Researcher: The surface this nanobody covers is a patch of loops, with bits of helix and strand, on a CoA-binding domain-containing protein from Bacteroidota.

The target sequence is: MSDKKKTVVLGASPNPDRYSFLAVNKLTAHGHPVVAIGKKAAQIGNIPISTDHPSQEDVDTVTLYMNPGNQKEYYDYIMNLHPKRIIFNPGTENDELAKMAGEKGIDTLEACTLVLLSTGQY

The starting nanobody is: EVQLVESGGGLVQPGGSLRLSCAASGYSVSRYYMGWYRQAPGKGREFVAAIYRNGTTNYADSVKGRFTISRDNSKNTVYLQMNSLRAEDTAVYYCAAAGFSDDGYAYWGQGTQVTVSS

Modelled complex:
Amino acid sequence: MSDKKKTVVLGASPNPDRYSFLAVNKLTAHGHPVVAIGKKAAQIGNIPISTDHPSQEDVDTVTLYMNPGNQKEYYDYIMNLHPKRIIFNPGTENDELAKMAGEKGIDTLEACTLVLLSTGQY
Amino acid sequence: EVQLVESGGGLVQPGGSLRLSCAASGYSVSRYYMGWYRQAPGKGREFVAAIYRNGTTNYADSVKGRFTISRDNSKNTVYLQMNSLRAEDTAVYYCAAAGFSDDGYAYWGQGTQVTVSS
Repeated sequence: MSDKKKTVVLGASPNPDRYSFLAVNKLTAHGHPVVAIGKKAAQIGNIPISTDHPSQEDVDTVTLYMNPGNQKEYYDYIMNLHPKRIIFNPGTENDELAKMAGEKGIDTLEACTLVLLSTGQY
Repeated sequence: EVQLVESGGGLVQPGGSLRLSCAASGYSVSRYYMGWYRQAPGKGREFVAAIYRNGTTNYADSVKGRFTISRDNSKNTVYLQMNSLRAEDTAVYYCAAAGFSDDGYAYWGQGTQVTVSS
């Protein structure tokens, strides 16, 4: 088993004042493979932000940086990724998606990704 | 409109204590994430403590056992109790709330200065 967790960041932004920007950088600095998906094609260091829903294998974690309303267009994508867990960062909590995930055996966690990385709990 | 107002900072000797307050308006401290971050001169903003909507807390390793985050829902206020203060705790302390917008938007207060000096 790899000790690195391939992570899909939904709601990535190239704006350095956003939590999602900081999260992509910190995940990368910790050696986690990152796929960043957002509304505008851009770059965060060497990590491109895609506007597509790219197919991905072996996803450990989906971490959300978008409100519950905007999450709805990603429900099928998230379920098709079959992640081991979904992290609901603060402001993204979504009981509907958490219930869907639980029905498919996907773990859910309400936590700040930056906090988990900073405290060794990722 | 979300507004966060920090207070309680000041000058304190090493080993002393301070309690910071963050009064929120336009944002329910009982229903949503609240965090404390700090920024020393010439450094980036670093995580200190967080409390989640379910009451779970997290702390940076450098403050575990010395700092406690809590909230008073009746006053819509979050606190940071800081004990056993050290010189390295000197910083501007900011409370933070998660935004309701996309991309991980954050609301920040204007900060309160904590100075630990003998």

Modeller: Its CDR3 lies along target R18, Y19 and Y65 to N70, CDR1 touches target P90, and CDR2 meets the target's acidic E93, D95 and E110. Numbering is sequential along each chain, with no antibody scheme. All structures here are computed, so every effect on binding is a prediction, not a measurement.

Researcher: After D103L in CDR3, does the nanobody bind more or less avidly?

Modeller: Apparently neither; predicted binding is about the same, so the start remains the working design. The aspartate rests against target S13 and R18, its backbone hydrogen-bonding to target S20 and Y65. The leucine variant cannot be placed reliably, so its contacts are unknown.

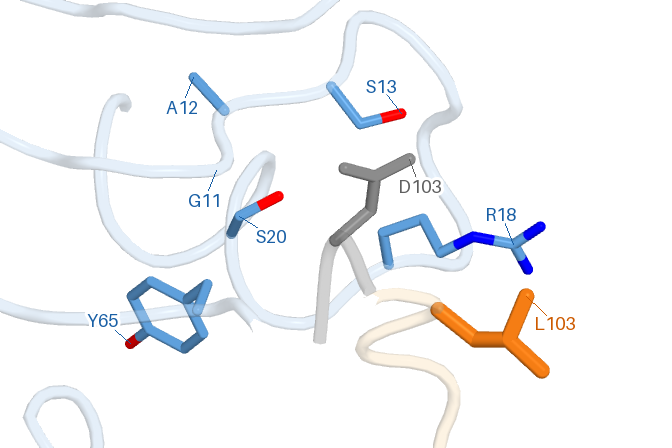
D103L laid onto the earlier pose, with the old side chain gray, the new one orange, and target residues including S13, R18, S20 and Y65 blue. Only one of the repeated predictions is pictured each time, with dashes for its possible hydrogen bonds; only those that persist from model to model count as bonds in the text.

Researcher: Is F100Y with Y105N, both in CDR3, a gain-of-affinity pair?

Modeller: No, modelled affinity is essentially unchanged, and neither is kept. Beforehand, binder F100 grazes target N67 and binder Y105 leans on target R18. The variant's pose is too uncertain to interpret.

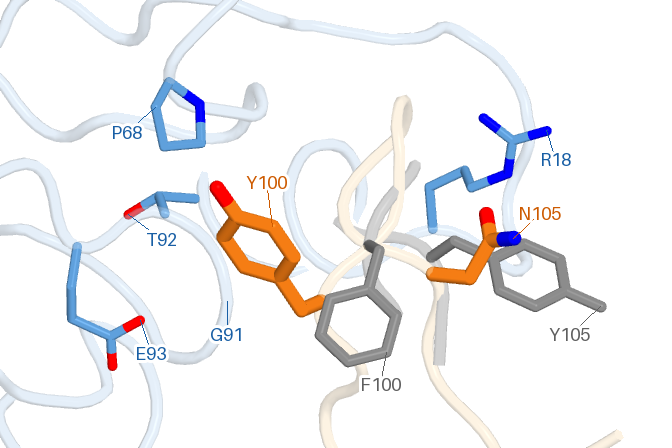
F100Y and Y105N, with target R18, P68 and G91 to E93.

Researcher: What do you predict for target engagement with R31S and Y32N in CDR1?

Modeller: Probably stronger engagement, and both enter the working design. Neither position holds a steady target contact before or after. Elsewhere, binder R53 trades a salt bridge with target D95 for one with E93, and the backbones of binder A97 and A106 gain hydrogen bonds to target Y19 and D17. The benefit may be indirect, and neither change can be credited alone.

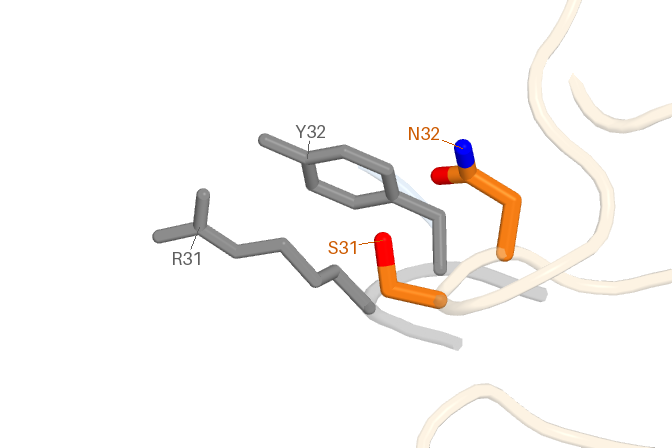
R31S and Y32N, with no target residue near enough to draw.

Researcher: Is the effect of Y59H in CDR2 positive, negative or null?

Modeller: Null, by prediction, so it is left out. Either ring only skims target T119. Binder D103 picks up contacts with target S13, R18 and S20, without evident benefit.

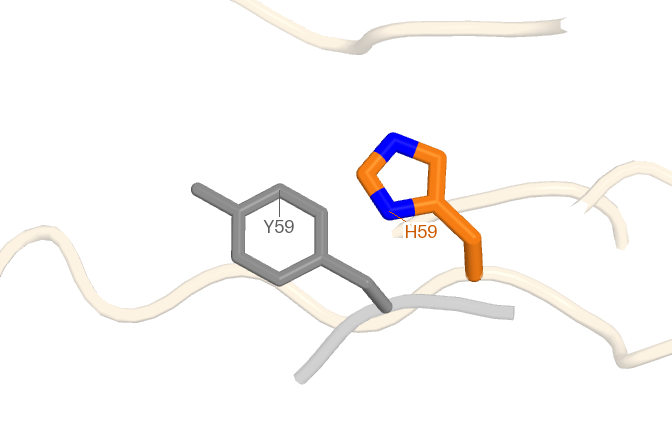
Y59H, with no target residue near enough to draw.

Researcher: Where does G99N in CDR3 stand relative to the working design?

Modeller: Far ahead in predicted binding, and it is carried forward. Glycine brushes target Y19; asparagine also reaches target P90 and G91, still lightly. Binder Y52 gains a hydrogen bond to the target C112 backbone, binder N54 meets target E110, and binder R53 switches back from target E93 to D95. Binder F47 and A97 lose contacts with target S118 and Y19. Replacing flexible glycine may settle the loop and reseat the binder.

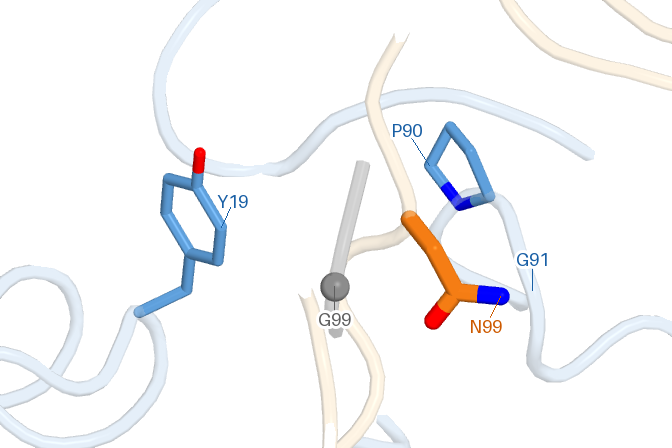
G99N, with target Y19, P90 and G91.

Researcher: Does F100M, next door, lose or gain affinity?

Modeller: It gains predicted affinity and joins the working design. The phenylalanine now sits against target Y19, P90 and C112, with a backbone hydrogen bond to that proline. Methionine keeps all this and adds target Y65, perhaps because its flexible chain fits this hydrophobic site better. Binder A98 also meets target Y19, while binder S101 and D102 gain contacts with target N67.

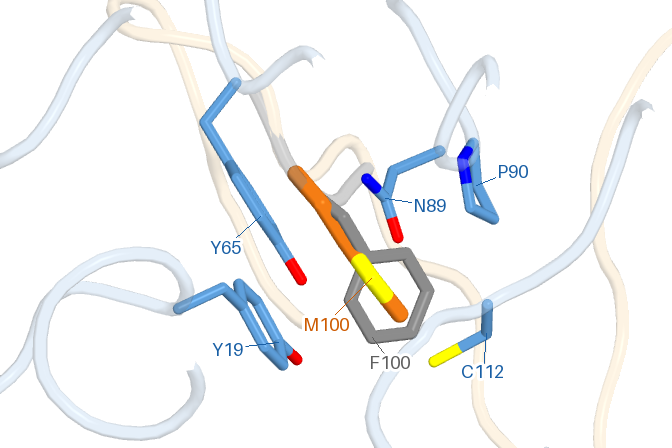
F100M, with target Y19, Y65, P90 and C112.

Researcher: After R53K in CDR2 together with M100F, is binding more or less avid?

Modeller: Less avid, the predictions suggest, so both are dropped. Lysine stays against target E93 but lacks arginine's salt bridges to target D95 and E110. Phenylalanine retains methionine's contacts, though binder A98 and A106 leave target Y19. This trial does not separate the two changes.

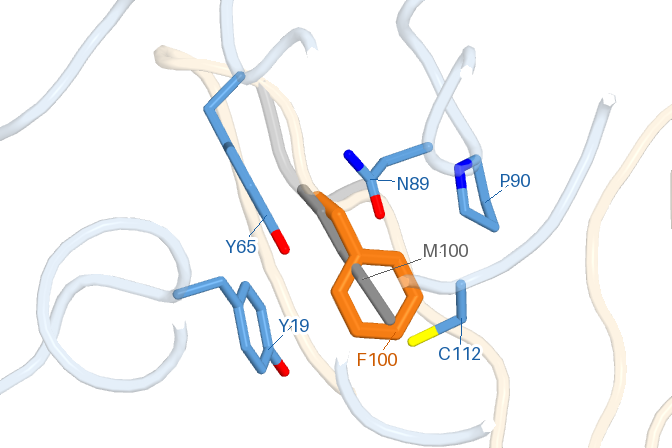
M100F, with target Y19, Y65, P90 and C112.

Researcher: Is M100I a gain-of-affinity change?

Modeller: No, it sharply reduces predicted affinity, and methionine stays. Isoleucine has no stable hold on target Y19, Y65, P90 or C112, and binder D102 loses hydrogen bonds to target N67 and N70. Branching next to the backbone, which methionine and phenylalanine lack, may keep the loop from seating.

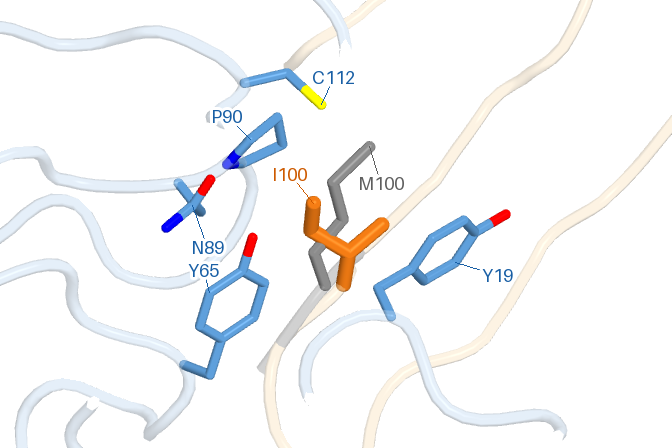
M100I, with target Y19, Y65, P90 and C112.

Researcher: What should D102P in CDR3 do to engagement?

Modeller: Much weaker engagement is expected, so it is discarded. Aspartate lies against target M66 and hydrogen-bonds to target N67, N70 and, backbone to backbone, Y65. Proline merely grazes target R18. With neither a polar side chain nor a backbone NH, it probably cannot sustain that network.

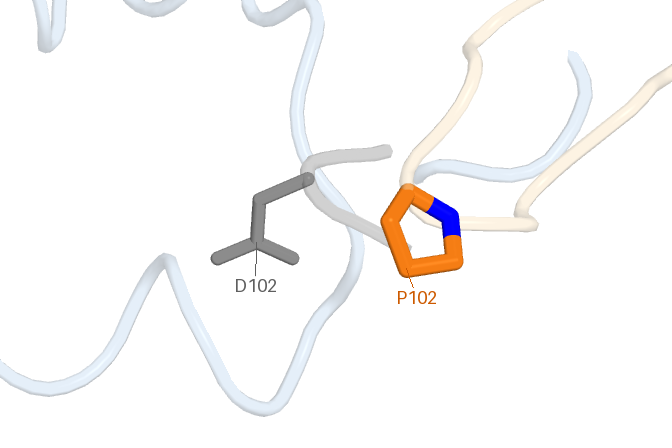
D102P, with the old binder laid onto the new pose and no target residue near enough to draw.

Researcher: Is the effect of Y33P in CDR1 positive, negative or null?

Modeller: Strongly negative, as modelled, so tyrosine stays. Both residues touch target P90, but binder Y52 loses its own contact there, and binder A98 and A106 come off target Y19. The aromatic ring may support the surrounding interface.

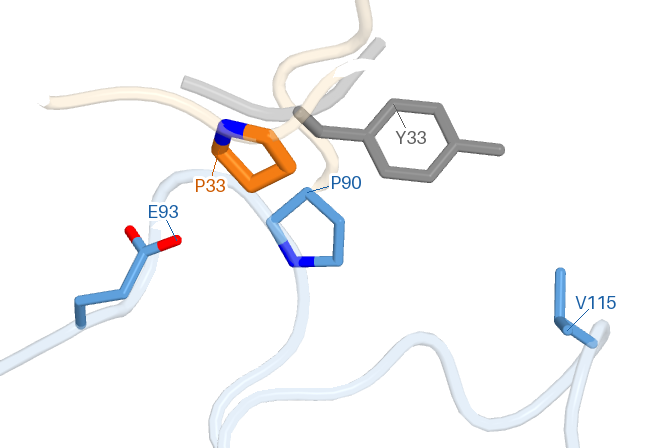
Y33P, with target P90, E93 and V115.

Researcher: Where does S101T in CDR3 stand against the working design?

Modeller: Level in predicted binding, and it is not adopted. Threonine keeps serine's contacts with target M66 and N67 and adds G91. However, binder D102 loses packing with target M66 and hydrogen bonds to N67, possibly offsetting that addition.

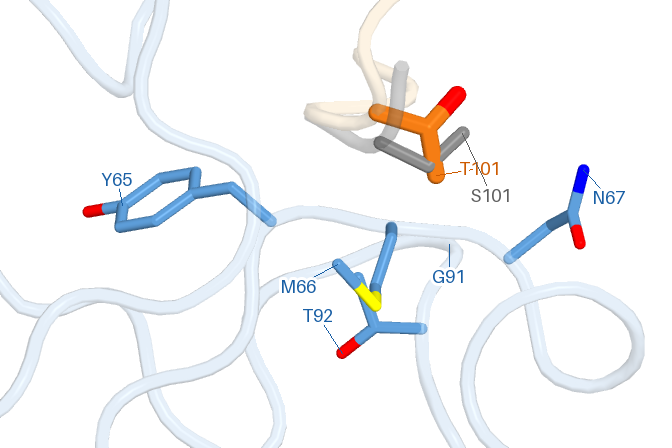
S101T, with target M66, N67 and G91.

Researcher: Does Y52K in CDR2 lose or gain affinity?

Modeller: It loses a great deal of predicted affinity and is set aside. Tyrosine covers target P90, A111 and C112 and hydrogen-bonds to that cysteine's backbone. A charge may suit this largely nonpolar patch poorly, but there is no dependable pose for the variant to show it.

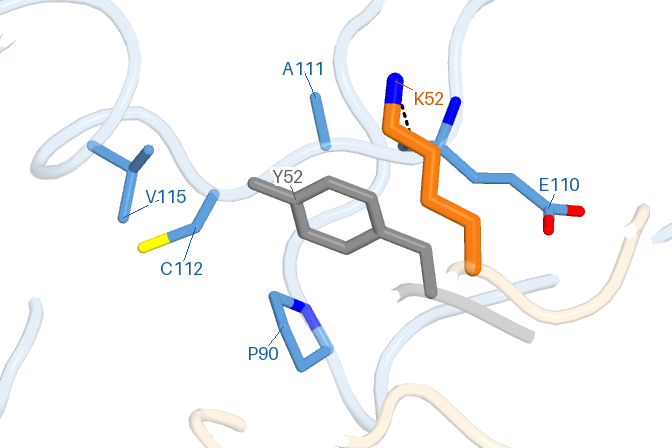
Y52K, with target P90, A111 and C112.

Researcher: After D102T, does the nanobody bind more or less avidly?

Modeller: Far less avidly, by prediction, so aspartate stays. Threonine gives up the network with target Y65, M66, N67 and N70 for a faint touch on R18, and binder D103 loses its hydrogen bond to target N67. Since threonine has a backbone NH and still suffers like proline, the carboxylate itself probably matters.

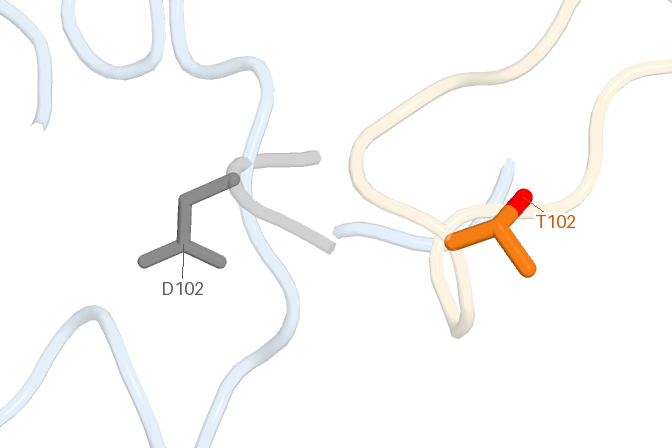
D102T, with the old binder laid onto the new pose and no target residue near enough to draw.

Researcher: Is G104S in CDR3 a gain-of-affinity change?

Modeller: No, computed affinity holds about steady, and glycine stays. Glycine skims target R18, whereas serine rests on target Y19. Binder A98 and A106 lose that same tyrosine, suggesting an even exchange.

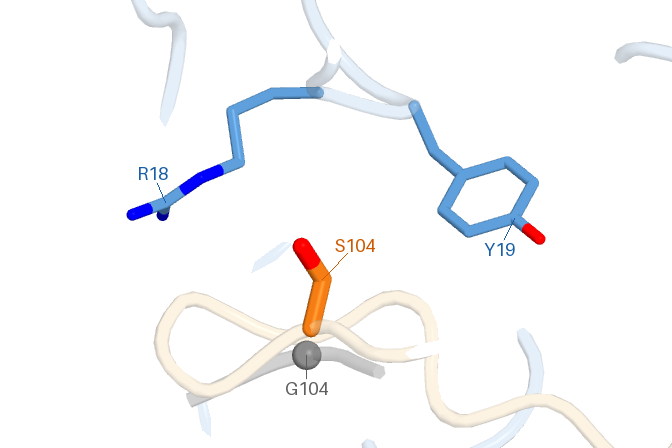
G104S, with target R18 and Y19.

Researcher: What do you predict for engagement with N54R in CDR2?

Modeller: Probably no difference, so it is not taken up. Arginine keeps asparagine's packing against target E110 and adds salt bridges to target D95 and E110. Binder R53 already pairs with both, so another positive charge may add little.

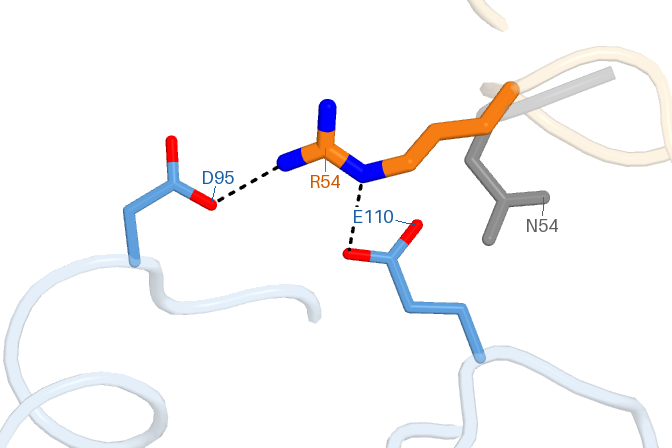
N54R, with target D95 and E110.

Researcher: Is the effect of Y52H positive, negative or null?

Modeller: Negative for predicted affinity, and tyrosine is retained. Histidine still meets target A111 and C112, but loses target P90 and the backbone hydrogen bond to C112. The smaller ring seems to lack the reach.

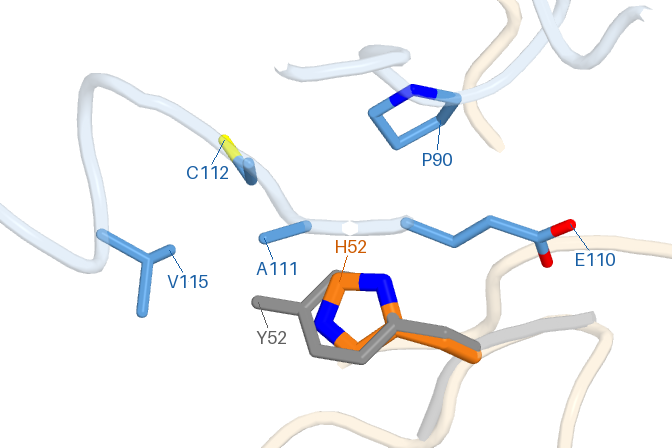
Y52H, with target P90, A111 and C112.

Researcher: Where does Y33I stand relative to the working design?

Modeller: Far behind in modelled binding, so it is dropped. Isoleucine still touches target P90, and binder N32 gains contacts with target P90 and G91. Yet binder Y52, N54 and A106 lose target P90, E110 and Y19, respectively. As with proline, a nonaromatic side chain seems unable to support the wider interface.

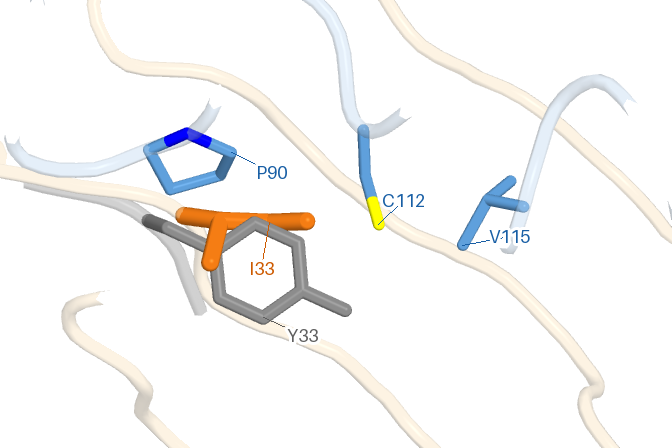
Y33I, with target P90, C112 and V115.

Researcher: Does R53N lose or gain affinity?

Modeller: It loses heavily, by prediction, and arginine stays. Asparagine remains against target E93 but cannot form the salt bridges to target D95 and E110. Lysine also missed them, which suggests that arginine's reach and forked head matter alongside its charge.

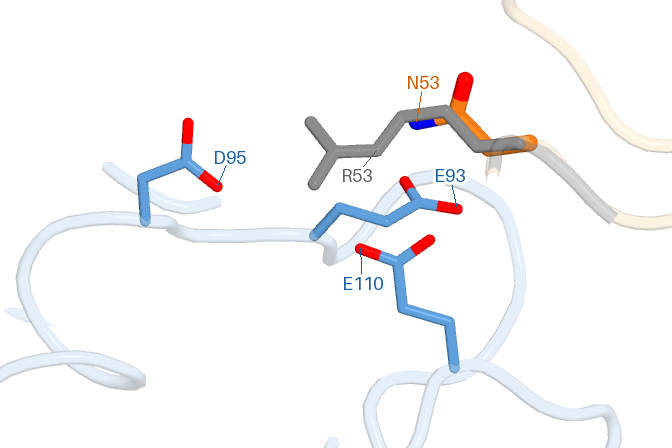
R53N, with target E93, D95 and E110.

Researcher: After Y33F with S101G, is binding more or less avid?

Modeller: Apparently neither; predicted binding looks unchanged, and the pair is not kept. Phenylalanine preserves the contact with target P90, hinting that the hydroxyl is dispensable. Glycine only brushes target M66, N67 and nearby residues. Binder M100 gains target N89, binder D102 gains contacts with target N67 but loses its bond to Y65, and binder D103 releases target N67.

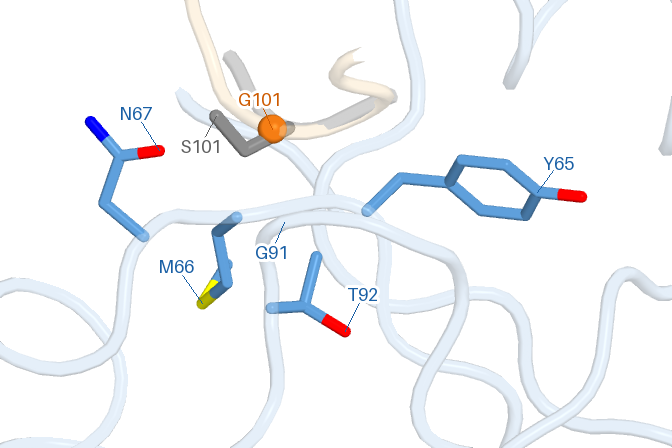
S101G, with target Y65, M66, N67, G91 and T92.

Researcher: Which design is best overall?

Modeller: The one carrying R31S, Y32N, G99N and F100M, which is predicted to bind far better than the start and has a confidently modelled interface.

Its sequence is: EVQLVESGGGLVQPGGSLRLSCAASGYSVSSNYMGWYRQAPGKGREFVAAIYRNGTTNYADSVKGRFTISRDNSKNTVYLQMNSLRAEDTAVYYCAAANMSDDGYAYWGQGTQVTVSS

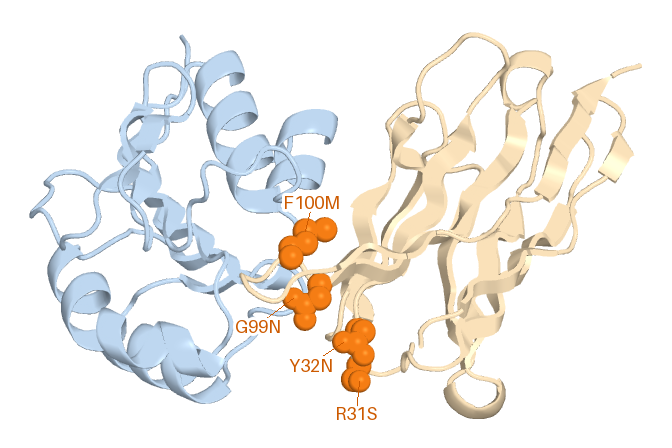
The final complex, with the target pale blue, the binder pale orange and the side chains that differ from the start as orange spheres.

Researcher: What does this target want from a binder?

Modeller: In CDR3, the predictions favor flexible, hydrophobic M100 among target Y19, Y65, P90 and C112, the D102 carboxylate beside target N67 and N70, and asparagine over glycine at binder position 99. In CDR2, they favor Y52 across target P90, A111 and C112, and R53 bridging target D95 and E110. In CDR1, they favor an aromatic ring at position 33 against target P90, plus the S31 and N32 pair.

Extra contacts from binder positions 54, 101 and 104 bring no predicted gain. The binder residues that the predictions argue against are proline or isoleucine at 33, lysine or histidine at 52, asparagine at 53, isoleucine at 100, and proline or threonine at 102.